Substitutions in a nanobody against a bacterial protein

The starting design was a 123-residue nanobody that sat across helices and strands of its target, a bacterial large polyvalent protein associated domain-containing protein.

Target: MSADGKKKYKIRHAAQQVAQRVKEDYPQVKTEIDFETIEAGEDAYVWITVDTPDLIDDVRAAACNYAGDFWEAEDIFIVPRMR

Starting nanobody: QVQLVESGGGLVQAGGSLRLSCAASGRTLSDAIVGWFRQAPGKERESVAAIFAGTGRTHYADSVKGRFTISRDNSKNTVYLQMNSLKPEDTAVYYCAALLAGSSGPGRLDVYWGQGTQVTVSS

Predicted structure:
Amino acid sequence: MSADGKKKYKIRHAAQQVAQRVKEDYPQVKTEIDFETIEAGEDAYVWITVDTPDLIDDVRAAACNYAGDFWEAEDIFIVPRMR
Amino acid sequence: QVQLVESGGGLVQAGGSLRLSCAASGRTLSDAIVGWFRQAPGKERESVAAIFAGTGRTHYADSVKGRFTISRDNSKNTVYLQMNSLKPEDTAVYYCAALLAGSSGPGRLDVYWGQGTQVTVSS
């Protein structure tokens, strides 16, 4: 596996883990991983659908903390996106 | 509306120092994860350093550890990157980015980027 392929695998794994950890904390959310609409410097989006407006800020904060863990540990910049 | 403005770039000799500033308006950075990225000619933009909300934990790319220090001054709503022992390979446009936990509204805007500041290190 090339160095680029190894990086892509790590990015996919990080995005999946962020999405999974958010769903473990908030089982009612829906998530979608997006590698296509990102901007330069961003590695992936995790789109999070939250139908309960009162929870949106809590969900965003949790997702940002999980994304931050991957940034700190692996230099992978996952961006949670709320919708 | 959030705006990030970088400053402090310039031309410096190898071994020298610069301090970059990332000043925010529209939102406080105290609840943000703020990072510095850089893009050298012909290369992809890469993470350099980050400072995390709450605890103020920091993270550095291996290539800058021991030479660069990220810090935050909440009273000025500004994040700094102190760059010491600069090398020609540090030459790049440096960008700050903020991951905002408290944003609300349609789209749930989560990251903001500055326009960048040029750092050139001559040998």

All structures and changes in binding were computed, not measured. Numbering runs sequentially along each chain, and residues are the nanobody's unless labelled as the target's.

I33, F37, S47, A50 and F52 surrounded target W71, while R57 and H59 engaged target E72. F37, V111 and W113 covered target F77, and CDR3 reached target R60 and C64. Each mutant was built on the incumbent, the best design so far.

1. The first mutant was F52W/L100D/S104D/P106G. In CDR2, F52 had rested on target G68, W71 and E72, while the three CDR3 residues made little or no contact. The mutant was predicted to hold the target more tightly and became the incumbent. W52 kept target G68 and E72 but lost W71, and the others stayed peripheral, so the contacts left the gain unexplained.

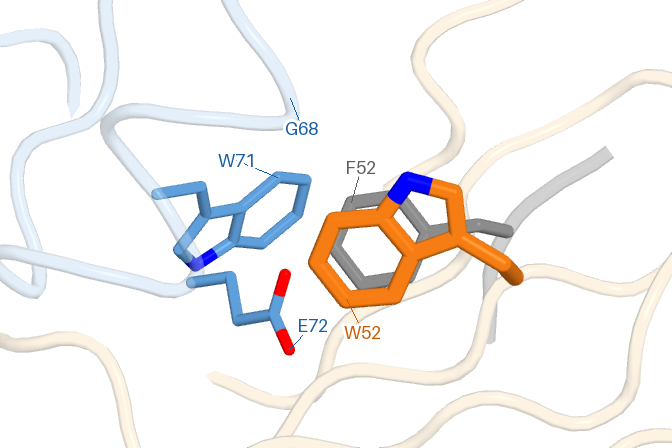
F52W, with the old side chain gray, the new one orange, and target G68, W71 and E72 blue. Only one of the repeated predictions is pictured each time, with dashes for its possible hydrogen bonds; the text counts only contacts that most of the models share.

2. Next came I33Q/D104W/L109Y. I33 in CDR1 had leaned on target W71, L109 had grazed target R81, and D104 had no steady partner. Predicted binding deteriorated sharply, and no reliable pose emerged. A polar glutamine may have suited the tryptophan poorly, though either new aromatic could also have interfered.

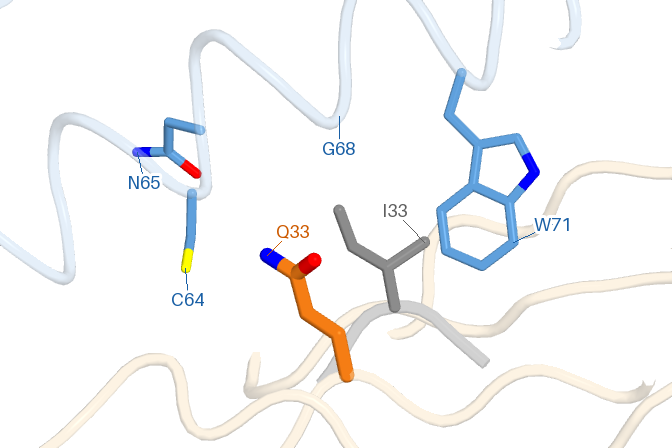
I33Q beside target G68 and W71.

3. In A53V/D104S/R108L, only R108 had reached the target, brushing its M82. The mutant was predicted to be affinity-enhancing and was carried forward. L108 settled against target M82, S104 grazed target D57, and V53 stayed clear. Leucine plausibly suited the methionine while removing positive charge near target arginines, but its effect was not isolated.

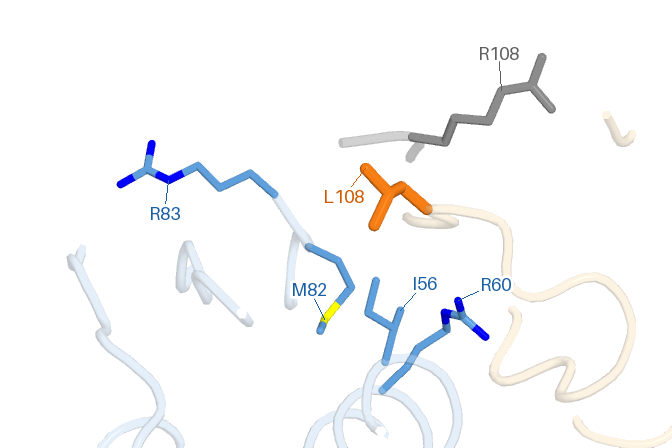
R108L beside target R60, M82 and R83.

4. A101Y/G106V enlarged two CDR3 residues: A101 had sat against target C64, and G106 had skimmed target R60. The modelled complex was strongly destabilized. Y101 still met target C64 and V106 grazed target I56, but L108 lost target M82. The added bulk may have displaced the loop.

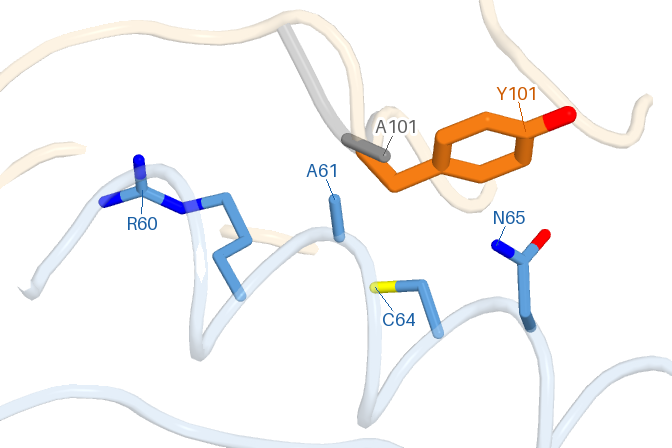
A101Y beside target R60 and C64.

5. R57S/H59D changed CDR2, where R57 had formed a salt bridge with target E72, and H59 had hydrogen-bonded to target D75 and the target E72 backbone. What this did, basically, was greatly reduce predicted binding. The pose was uncertain, but removing a positive charge and adding a negative one probably disfavored this acidic patch.

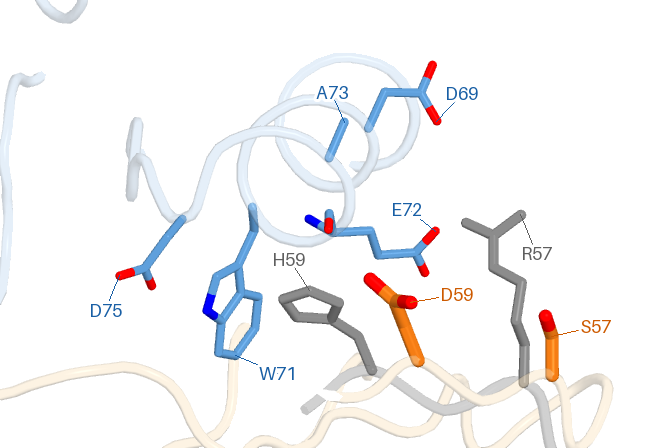
R57S/H59D beside target D69, E72 and D75.

6. A50S/L108Q introduced polar groups where A50 had touched target W71 and L108 target M82. The mutant was predicted to hold on about as tightly as the incumbent, which stayed. S50 kept its contact, Q108 made only a glancing one, and L99 and A101 left target C64. New contacts from I33 and W52 along the same helix may have compensated.

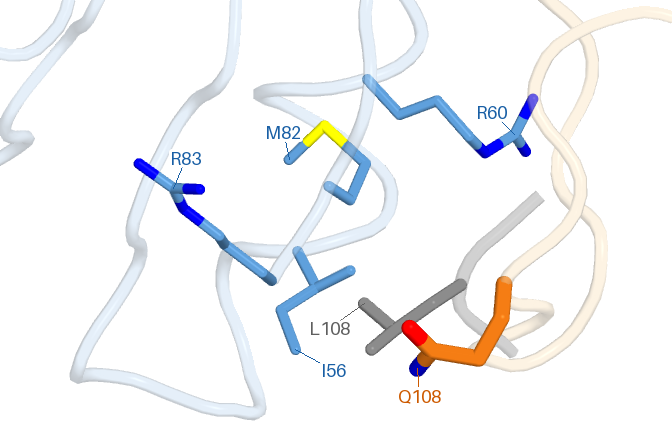
L108Q beside target I56 and M82.

7. Before I33V/W52M/G102E, I33 had touched target W71, W52 had covered target G68 and E72, and the G102 backbone had hydrogen-bonded to target R60. Computed binding deteriorated badly, leaving no dependable pose. Smaller side chains may have loosened the fit against the helix, or losing glycine may have strained CDR3.

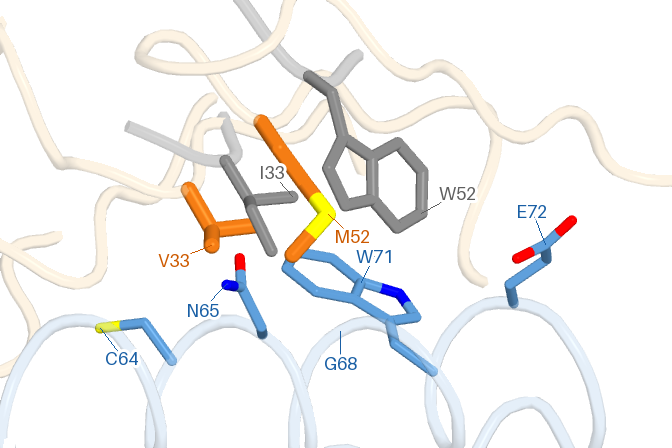
I33V/W52M beside target G68, W71 and E72.

8. H59I/L109I replaced the histidine bonded to target E72 and D75, and a leucine lightly touching target R60, P80 and M82. It was predicted to be strongly affinity-lowering and could not be placed reliably. Isoleucine cannot make histidine's side-chain hydrogen bonds, a likely cost, although its branching at position 109 may also have mattered.

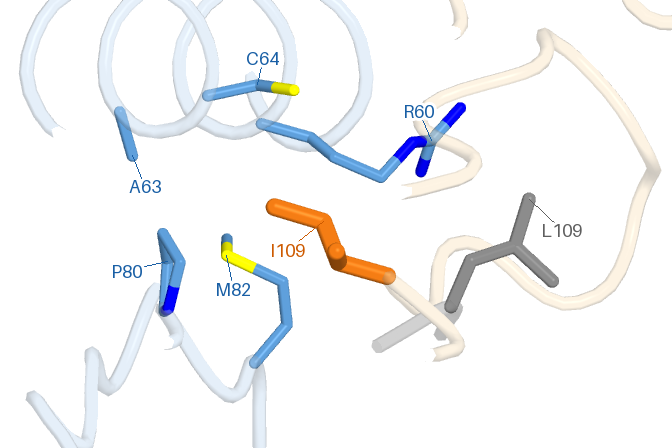
L109I beside target R60, P80 and M82.

9. In A50G/G107R, A50 had rested on target W71, and G107 had skimmed target I56 and R60. When modelled, the complex was markedly destabilized. R107 lay against target R83 and hydrogen-bonded to its backbone, but G50 lost target W71, H59 its bond to target D75, and L108 target M82. These losses apparently outweighed the new bonds here and elsewhere.

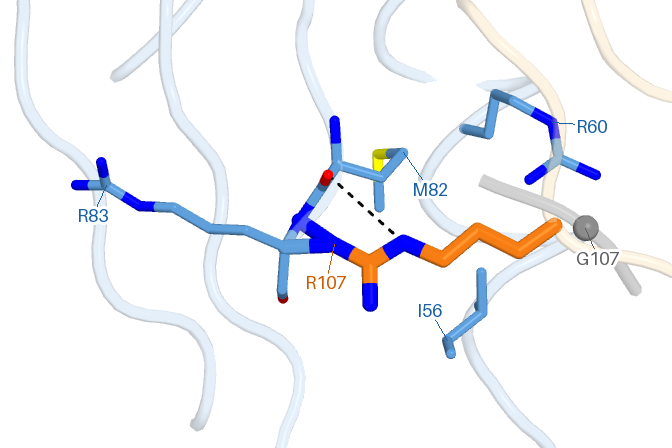
G107R beside target R60, M82 and R83.

10. T55D/S104P altered T55, which had no steady contact, and S104, which had brushed target D57. Its predicted effect was to boost binding, and it became the incumbent. D55 stayed clear and P104 only grazed target D57 and R60. Elsewhere, F37 reached target G41, S47 hydrogen-bonded to target D75, and the A101 backbone to target R60. Proline may have steadied CDR3, though D55 could have contributed.

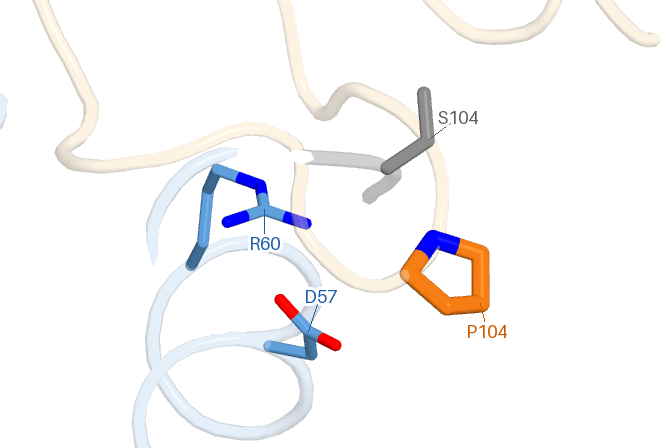
S104P beside target D57 and R60.

11. S103W/L109F/D110N/V111Y changed four CDR3 contacts. The S103 backbone had bonded to target R60, L109 had nestled among target R60, P80 and M82, D110 had paired with target R81, and V111 had covered target F77 and V79. The mutant was expected to hold on far more loosely than the incumbent. Its pose was unresolved, but three large aromatics probably crowded the interface, and asparagine could not keep the salt bridge.

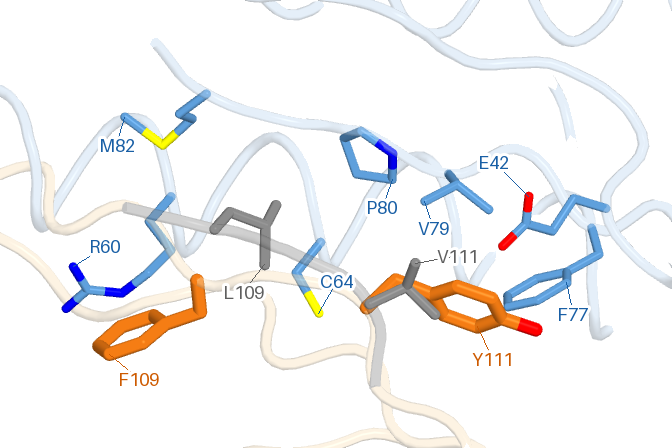
L109F/V111Y laid onto the earlier pose, beside target F77, V79, P80 and M82.

12. Then came W52H/A101Y/G105W/D110N. W52 had covered target G68 and E72, A101 had engaged target R60 and C64, the G105 backbone had bonded to target D57, and D110 had paired with target R81. Predicted binding deteriorated steeply. H52 scarcely reached its partners, Y101 kept only target C64, W105 made no steady contact, and N110 touched target R81 without a salt bridge. Weaker packing and lost polar bonds probably both contributed.

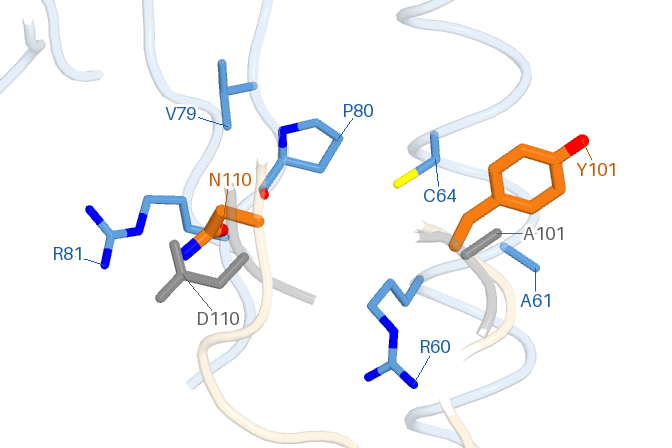
A101Y/D110N beside target R60, C64 and R81.

13. In P104D/L108G/V111L, P104 had grazed target D57 and R60, L108 had lain against target I56, M82 and R83, and V111 against target F77 and V79. The prediction was strongly affinity-lowering, with no trustworthy pose. Removing the L108 side chain and the proline may have cost both packing and loop rigidity.

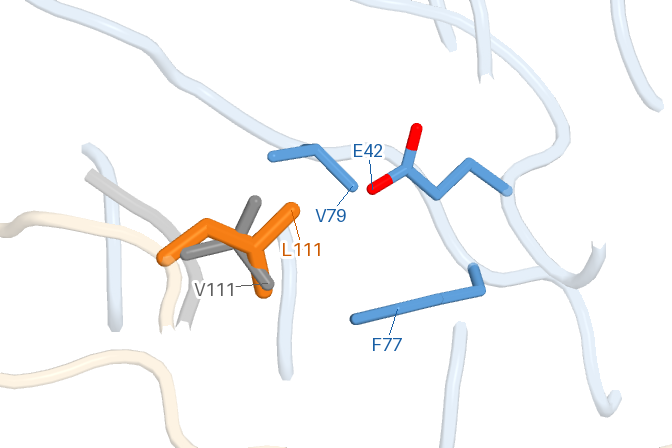
V111L laid onto the earlier pose, beside target E42, F77 and V79.

14. G54S/P104D/V111L replaced G54, which had no steady partner, P104 near target D57 and R60, and V111 on target F77 and V79. The modelled complex was greatly destabilized. S54 and D104 made no steady contact, and L111 added target E42. The S103, G105 and G107 backbones lost their bonds to target D57 or R60, consistent with proline having organized the loop.

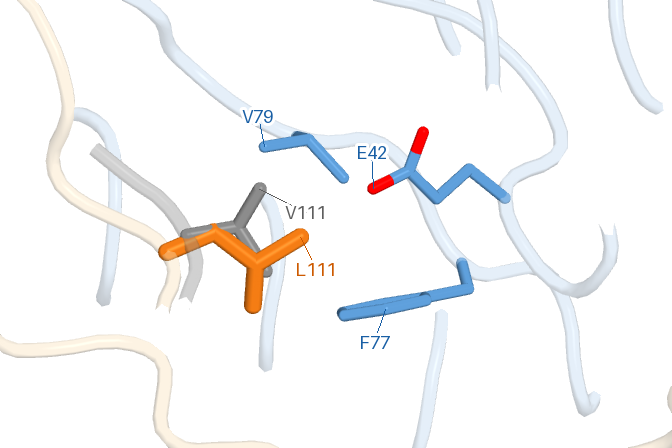
V111L beside target E42, F77 and V79.

15. I33V/R57K/G106A/L108I made four conservative substitutions. I33 had touched target C64 and W71, R57 had paired with target E72, G106 had skimmed target D57 and R60, and L108 had met target I56, M82 and R83. The upshot was a large drop in predicted binding, without a settled pose. Exact shape may have mattered, but no single substitution could be blamed.

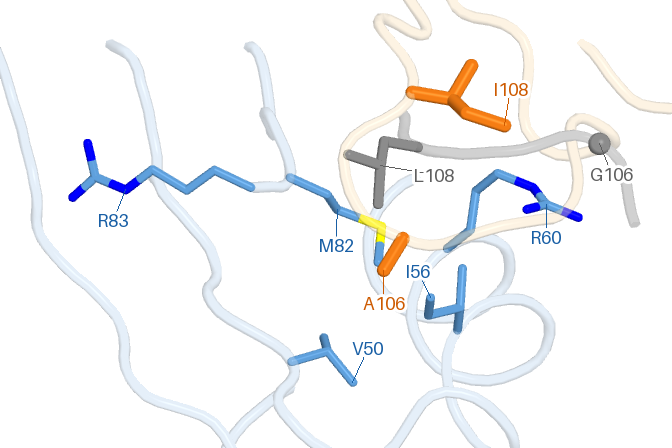
G106A/L108I laid onto the earlier pose, beside target I56, R60 and M82.

16. In G102S/V111L, G102 had brushed target R60, and V111 had rested on target F77 and V79. The mutant was predicted to hold on much more loosely. S102 made no steady contact, L111 added target E42, and R57 paired with target D69, but D110 lost its salt bridge to target R81. Leucine may have shifted its neighbor, or serine may have restricted the loop.

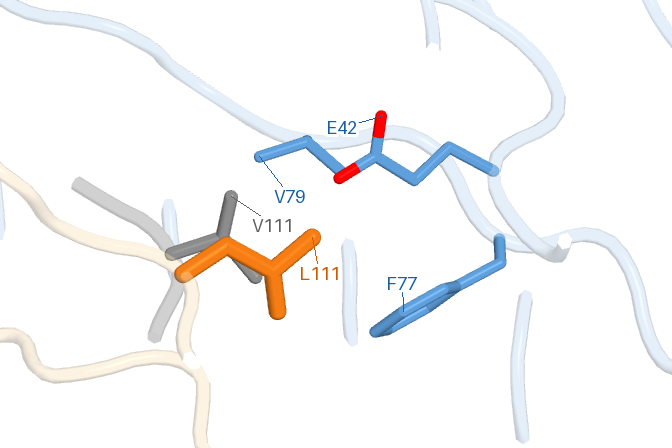
V111L beside target E42, F77 and V79.

The best design was mutant 10, carrying F52W/A53V/T55D/L100D/S104P/P106G/R108L relative to the start. It was predicted to bind far better than the starting design, with moderate confidence in its interface.

Final nanobody: QVQLVESGGGLVQAGGSLRLSCAASGRTLSDAIVGWFRQAPGKERESVAAIWVGDGRTHYADSVKGRFTISRDNSKNTVYLQMNSLKPEDTAVYYCAALDAGSPGGGLLDVYWGQGTQVTVSS

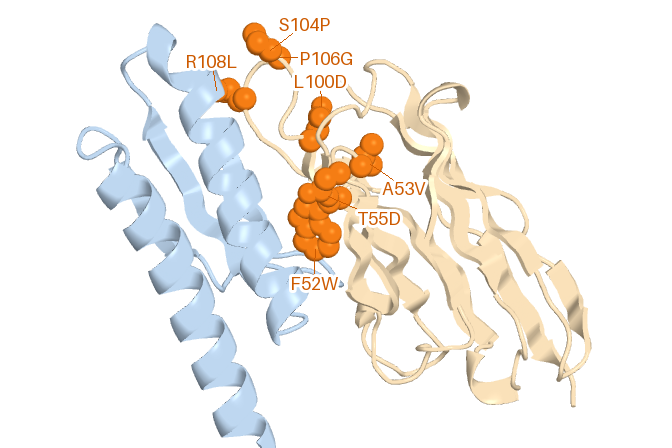
The final complex, with the target pale blue, the nanobody pale orange, and side chains differing from the start as orange spheres.

So what did this target want? The predictions favored snug nonpolar packing around target W71 and F77 from I33, F37, A50, V111 and W113, with an aromatic at position 52 against the helix. The acidic patch at target E72 and D75 suited a positive R57 and hydrogen bonding from H59 and S47.

In CDR3, they favored L108 and L109 against target M82, acidic D110 opposite target R81, and small residues around P104 that offered their backbones to target D57 and R60. They disfavored mutants that added bulk at 101 or 111, replaced the final loop's glycines, or removed partners of the acidic patch, although these substitutions always came in combinations and their individual costs remained uncertain.